Editing a nanobody against a MoaD/ThiS family protein

The starting design is a 115-residue nanobody that sits against strands and a loop of its target, a MoaD/ThiS family protein from Pseudomonadota. Every structure here, and every verdict on whether an edit helps, harms or preserves binding, is computed rather than measured.

Target: MLNVKVATRLREIYEIPPGAYKVEADTVDSVIAKLDADFPGIRGDVLLQEGGVRPDVVIYLDGEPLAATETARSVAGVSTMRIVQAMAGG

Starting nanobody: QVQLQESGGGLVQPGGSLRLSCAASGSDFSIDMMGWYRQPPGKQREWVATIFDDGRTKYADSVKGRFAISRDNAKNTVYLQMNDLKPEDTAVYYCNAVYDEGMSWGQGTQVTVSS

Numbering runs sequentially along each chain, without an antibody scheme. The nanobody's third binding loop, CDR3, lays Val98 and Met103 on target Tyr60 and Val84. Its Asp100 and CDR1's Asp32 form salt bridges with target Arg82. Nearby, binder Met33, Thr50 and Phe52 gather around Gly63 in the target's loop, while framework residues Tyr37 and Trp47 meet target Pro65.

Each design edits the best nanobody so far, called the template.

Problem: What happens on changing threonine 50 to serine, valine 98 to glutamine, glutamate 101 to glutamine and methionine 103 to tyrosine?

Solution: The design is far less likely to bind, by the model, and the template stays. Val98 and Met103 normally cover a greasy patch around target Tyr60 and Val84, which may suit polar glutamine and bulky tyrosine poorly. No reliable pose emerges to check this.

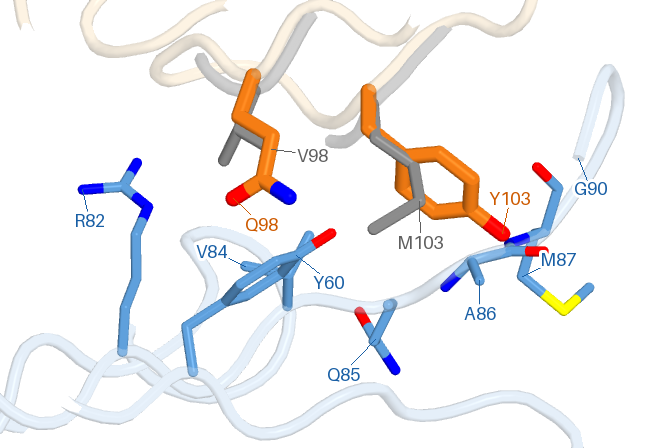
Methionine 103 to tyrosine and valine 98 to glutamine are overlaid on the template's pose near target Tyr60 and Val84, with old side chains gray, new ones orange and target residues blue. Only one of the repeated predictions is pictured each time, with dashes for its possible hydrogen bonds; the text counts only contacts that most of the models share.

Problem: How about aspartate 32 to leucine with methionine 103 to alanine?

Solution: This is inferior by the score. Leucine cannot form the salt bridge to target Arg82, and alanine has little of methionine's reach toward target Val58, Tyr60, Val84 and Ala86. Either loss could matter, though the new placement is uncertain.

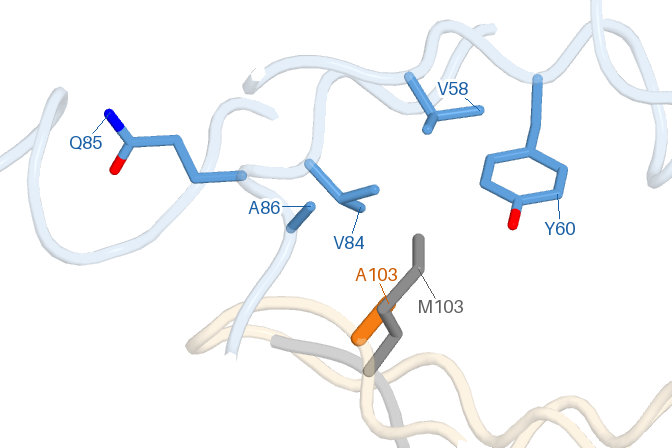
Methionine 103 to alanine is shown beside target Val58, Tyr60 and Val84.

Problem: What comes of aspartate 32 to isoleucine, tyrosine 99 to aspartate, aspartate 100 to glycine and glycine 102 to leucine?

Solution: The model finds binding less likely. Both salt bridges to target Arg82 disappear, as does its hydrogen bond with the backbone of binder residue 99. Leu102 reaches target Met87 and CDR3 gains backbone hydrogen bonds with target Gln85, apparently too little to compensate.

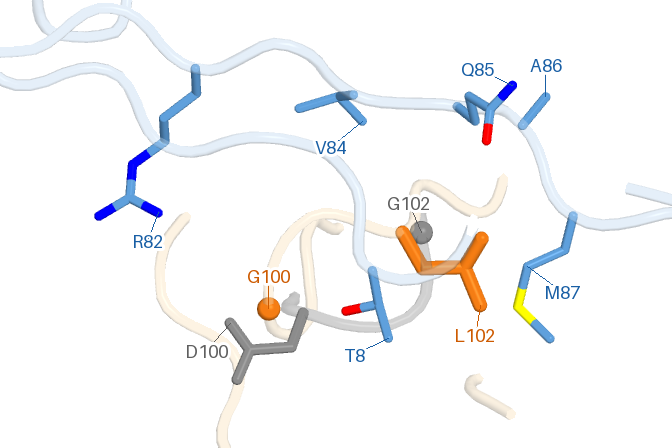
Glycine 102 to leucine and aspartate 100 to glycine appear with target Arg82, Gln85 and Met87.

Problem: How does asparagine 96 to phenylalanine fare with valine 98 to arginine?

Solution: By the score it is far inferior. Asn96 only grazes target Tyr60, while Val98 rests against it and target Arg82. The new arrangement is unresolved, but crowding and repulsion between arginines are both plausible.

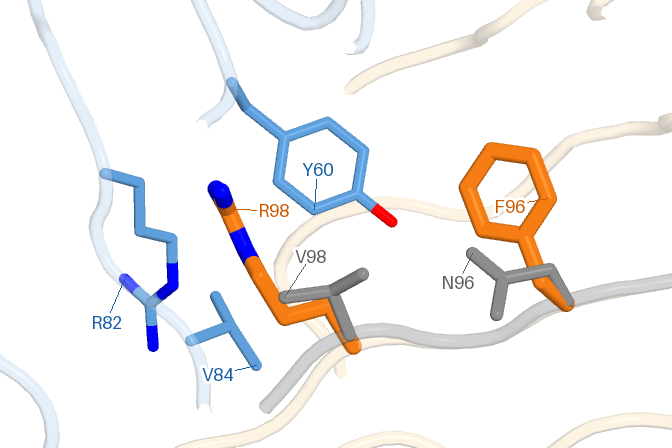
Valine 98 to arginine and asparagine 96 to phenylalanine are overlaid on the template's pose near target Tyr60 and Arg82.

Problem: What follows from threonine 50 to aspartate and glycine 102 to lysine?

Solution: The design is less likely to bind, by the model. Asp50 loses threonine's hydrogen bond to the backbone of target Gly63. Lys102 meets target Met87, and Glu101 takes over Asp100's salt bridge to target Arg82. These rearrangements seem not to make up for the looser contact with the target's loop.

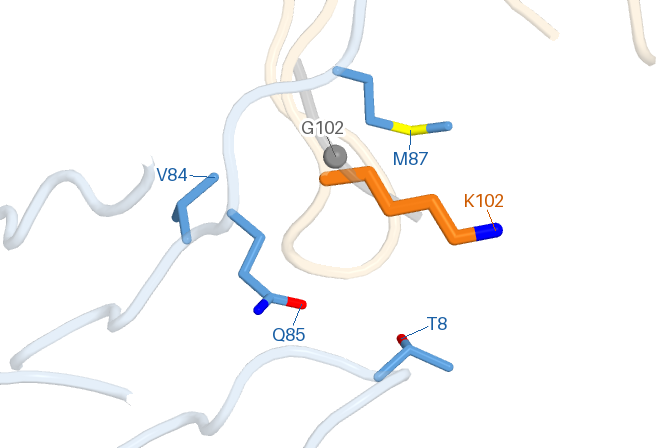
Glycine 102 to lysine is drawn with target Val84, Gln85 and Met87.

Problem: What about asparagine 96 to arginine and valine 98 to alanine?

Solution: The pair is far inferior by the score. Alanine offers less surface than valine to target Tyr60 and Val84, and arginine brings a long, charged chain to the edge of that patch. Without a dependable pose, both remain suspects.

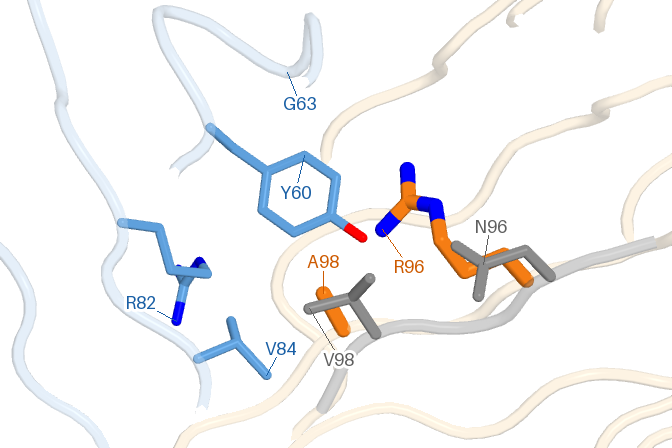
Valine 98 to alanine and asparagine 96 to arginine appear near target Tyr60, Arg82 and Val84.

Problem: Where do methionine 33 to aspartate and glutamate 101 to leucine lead?

Solution: Binding becomes much less likely, by the model, which cannot place the nanobody with confidence. Met33 lies against target Tyr60 and Gly63, where burying a charge could be costly. Glu101 only brushes target Thr8, but its edit may contribute too.

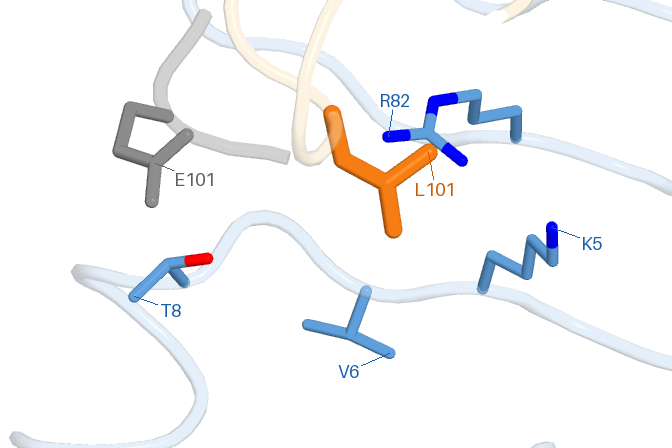
Glutamate 101 to leucine is overlaid on the template's pose near target Lys5, Thr8 and Arg82.

Problem: What is the effect of aspartate 32 to tryptophan, lysine 58 to tyrosine, aspartate 100 to tryptophan and methionine 103 to phenylalanine?

Solution: The score marks this as far inferior, and no clear pose forms. Both acidic partners of target Arg82 are gone, along with the lysine that hydrogen-bonds to the backbone of target Asp62. Aromatic bulk appears a poor substitute for this set of polar contacts.

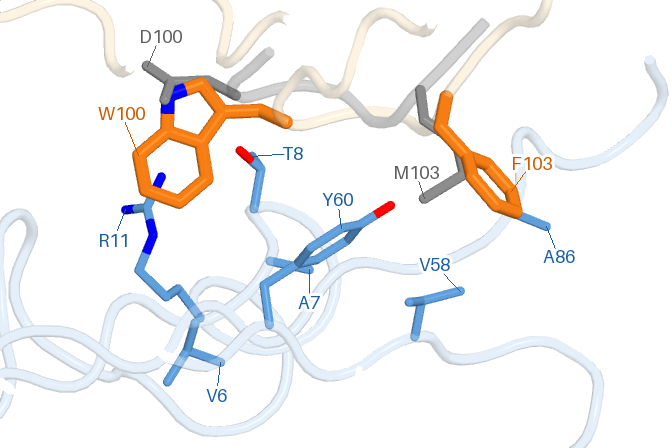
Methionine 103 to phenylalanine and aspartate 100 to tryptophan are shown with target Thr8, Arg11 and Tyr60.

Problem: How do aspartate 32 to glutamate, methionine 33 to phenylalanine, asparagine 96 to lysine and valine 98 to isoleucine do together?

Solution: They leave the design far less likely to bind, by the model. All four positions originally lie near target Tyr60 or Arg82, and each side chain grows. Crowding is a reasonable guess, but the pose is too uncertain to confirm it.

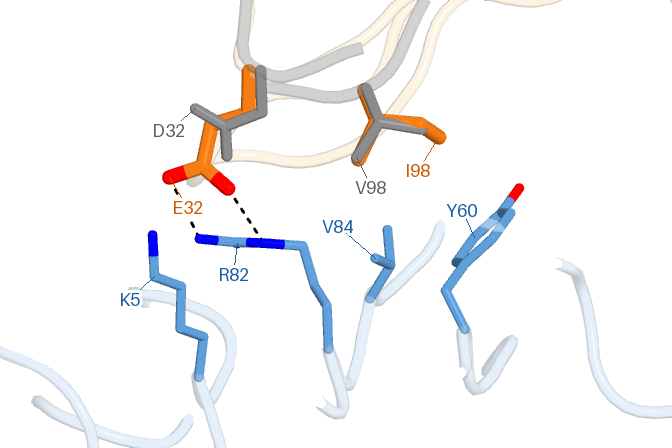
Valine 98 to isoleucine and aspartate 32 to glutamate appear beside target Lys5, Tyr60 and Arg82.

Problem: What about threonine 50 to isoleucine with aspartate 100 to methionine?

Solution: The result is far inferior by the score, with no settled placement. The edits remove the hydroxyl that bonds to target Gly63 and a charge that pairs with target Arg82, and neither hydrophobic replacement can do those jobs.

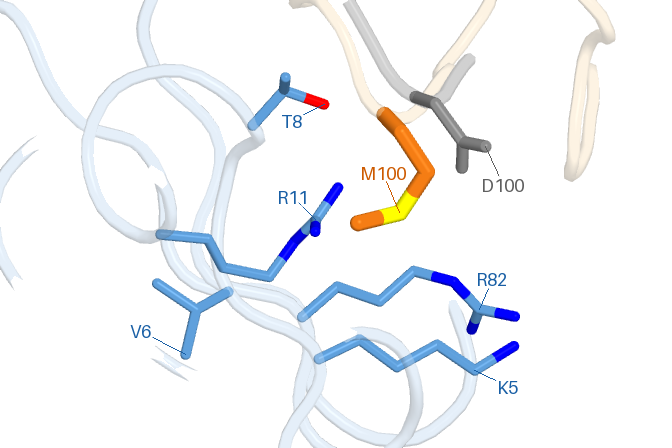
Aspartate 100 to methionine is drawn among target Lys5, Arg11 and Arg82.

Problem: What happens with valine 98 to alanine and aspartate 100 to glycine?

Solution: By the model, this design is much less likely to bind. It trims a side chain resting on target Tyr60 and deletes one bridging to target Arg82. Glycine may also loosen CDR3, although the new contacts cannot be read reliably.

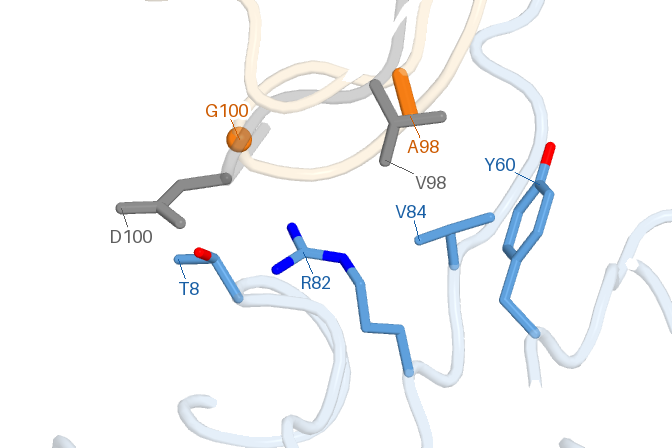
Aspartate 100 to glycine and valine 98 to alanine are shown near target Thr8, Tyr60 and Arg82.

Problem: And aspartate 100 to serine with methionine 103 to alanine?

Solution: This is far inferior by the score, so the starting design remains the template. Serine lacks the charge that attracts target Arg82, and alanine probably leaves the patch around target Tyr60 less covered. The model offers no trustworthy pose.

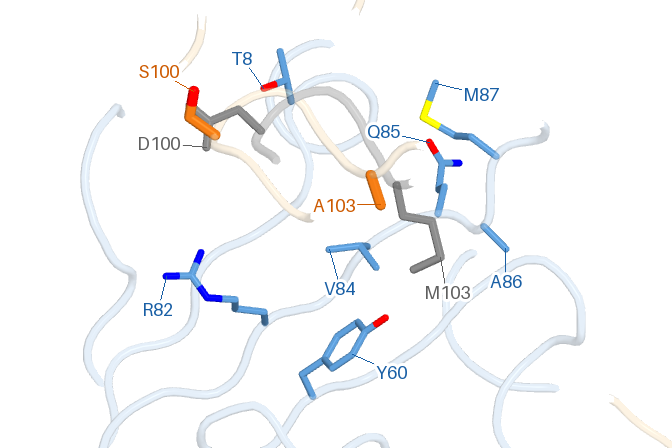
Methionine 103 to alanine and aspartate 100 to serine appear with target Tyr60, Arg82 and Val84.

Problem: What comes of methionine 33 to phenylalanine and threonine 50 to serine?

Solution: The design is more likely to bind, by the model, and becomes the template. Phe33 keeps methionine's contacts with target Tyr60 and Gly63 and adds target Arg82, whose flat charged group can pair well with an aromatic ring. Ser50 preserves the hydrogen bond to target Gly63. Elsewhere, Lys58 trades its bond to target Asp62 for a salt bridge with target Glu64, and Val98 slips off target Val84. Both edits appear separately in earlier, inferior designs, so their company evidently matters.

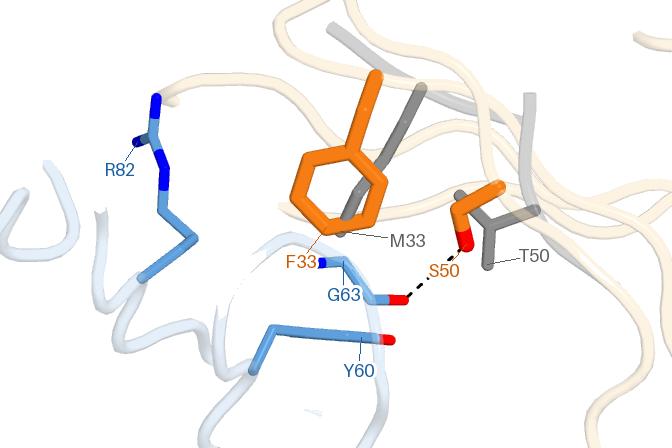
Methionine 33 to phenylalanine and threonine 50 to serine are drawn with target Tyr60, Gly63 and Arg82.

Problem: How does phenylalanine 33 to isoleucine fare with serine 104 to threonine?

Solution: It is far inferior by the score, and its pose is doubtful. Branched isoleucine may fail to span target Tyr60, Gly63 and Arg82 as the ring does. Ser104 has no lasting target contact, though its edit could act indirectly.

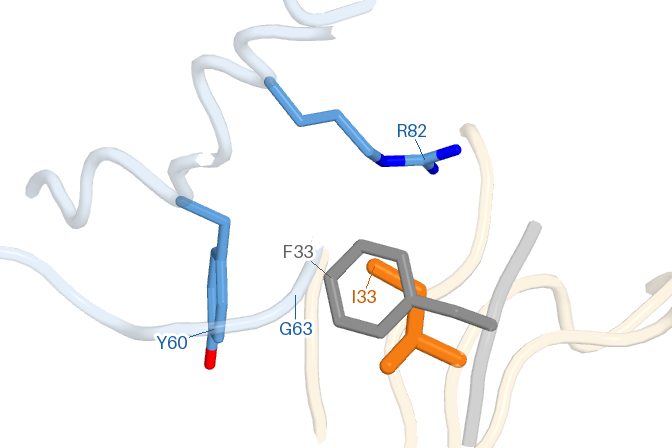
Phenylalanine 33 to isoleucine is shown beside target Tyr60, Gly63 and Arg82.

Problem: What follows from arginine 56 to tyrosine and methionine 103 to leucine?

Solution: This design is superior by the score, and both edits carry forward. Arg56's salt bridge with target Asp62 gives way to a light touch, and Leu103 only skims target Val58, Tyr60, Val84 and Ala86, where methionine sits closely. The contacts do not explain the gain.

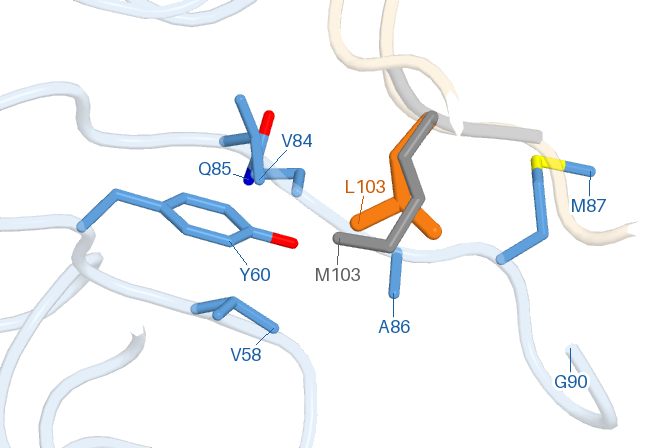
Methionine 103 to leucine appears with target Val58, Tyr60, Val84 and Ala86.

Problem: What about methionine 34 to phenylalanine and lysine 58 to tyrosine?

Solution: The model rates it less likely to bind, and the template stays. Tyr58 leans on target Asp62, giving up lysine's salt bridge with target Glu64 but removing a positive charge near target Arg73. Binder residue 34 makes no steady contact before or after, so any effect there may come through the nanobody's own packing.

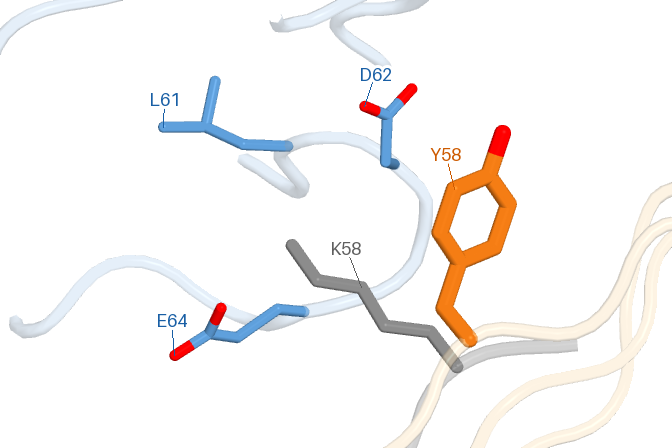
Lysine 58 to tyrosine is drawn near target Leu61, Asp62 and Glu64.

Problem: Where do tyrosine 56 to arginine, lysine 58 to tyrosine, glutamate 101 to glutamine and leucine 103 to valine lead?

Solution: Superior by the score, this becomes the template. Arg56 regains its salt bridge to target Asp62, and Tyr58 rests against the same residue. Val103 settles on target Tyr60, while Gln101, like glutamate, only grazes target Thr8. Trp47 gains a hydrogen bond to the backbone of target Gly63, and Asp100 loses one to target Thr8. Fuller contact with the target's loop may help, but no single edit can claim the credit.

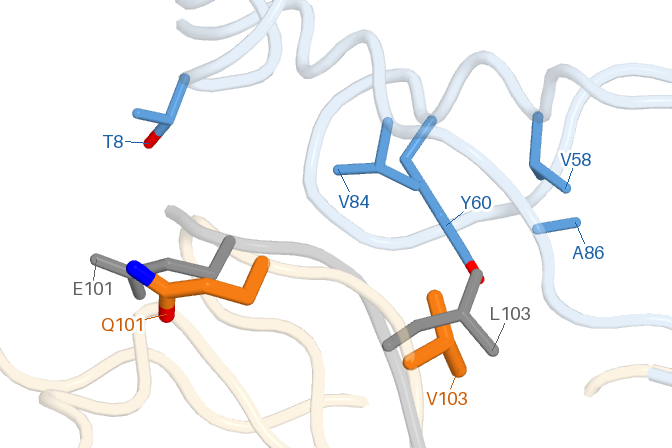
Leucine 103 to valine and glutamate 101 to glutamine are shown with target Thr8, Tyr60 and Val84.

Problem: What is the effect of phenylalanine 33 to methionine with serine 50 to isoleucine?

Solution: Binding is far less likely, by the model, and no convincing pose remains. The design gives up both the ring against target Arg82 and the hydroxyl bonded to target Gly63. Isoleucine may fit poorly so close to the target's backbone.

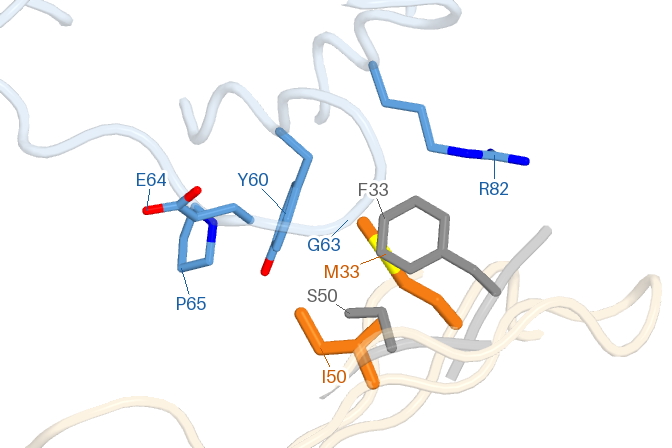
Phenylalanine 33 to methionine and serine 50 to isoleucine appear near target Tyr60, Gly63 and Arg82.

Problem: How about phenylalanine 33 to methionine with aspartate 100 to glutamate?

Solution: By the score it is far inferior, and the template stays. Met33 keeps target Tyr60 and Gly63 but loses target Arg82. Asp100 bridges target Lys5, Arg11 and Arg82, whereas Glu100 merely brushes target Thr8 and Arg11. Binder Arg56 also loses its salt bridge, and Tyr99 its backbone hydrogen bond. Length may matter as well as charge at position 100, though the two edits are not separated.

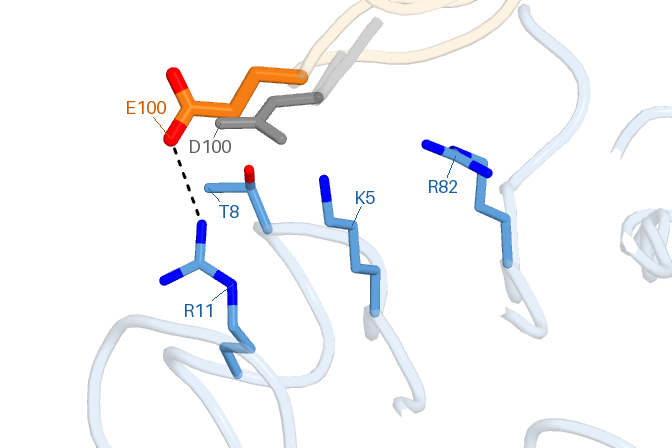
Aspartate 100 to glutamate is drawn among target Lys5, Thr8, Arg11 and Arg82.

The best design overall is the template that pairs Arg56 with Tyr58, and it is far more likely to bind than the start, by the model. Its net edits are methionine 33 to phenylalanine, threonine 50 to serine, lysine 58 to tyrosine, glutamate 101 to glutamine and methionine 103 to valine. Its interface is predicted with confidence.

Final nanobody: QVQLQESGGGLVQPGGSLRLSCAASGSDFSIDFMGWYRQPPGKQREWVASIFDDGRTYYADSVKGRFAISRDNAKNTVYLQMNDLKPEDTAVYYCNAVYDQGVSWGQGTQVTVSS

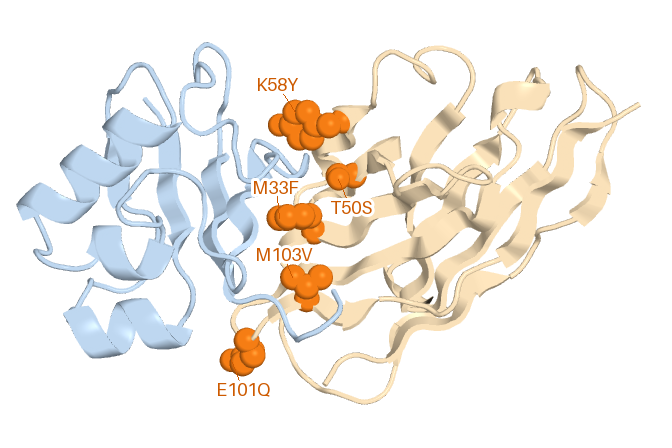
The whole final complex shows the target in pale blue and the binder in pale orange, with side chains that differ from the start as orange spheres.

The predictions favor a binder that serves three parts of this target. The basic cluster of target Lys5, Arg11 and Arg82 takes short acidic side chains, Asp32 and Asp100, plus a backbone hydrogen bond from Tyr99. Target Tyr60 takes hydrophobic cover from Phe33, Val98 and an aliphatic residue such as valine at binder position 103. The target's loop from Asp62 to Pro65 takes a small hydroxyl side chain at binder position 50, a salt bridge from Arg56, and aromatic contacts from Tyr37, Trp47, Phe52 and Tyr58.

The predictions disfavor designs that replace binder Asp32, Val98 or Asp100, even with close relatives. The same goes for removing the hydroxyl at 50, placing aspartate or isoleucine at 33, putting a large residue at 96, or using alanine or an aromatic ring at 103. Because every design combines edits, these preferences are inferred from patterns across designs.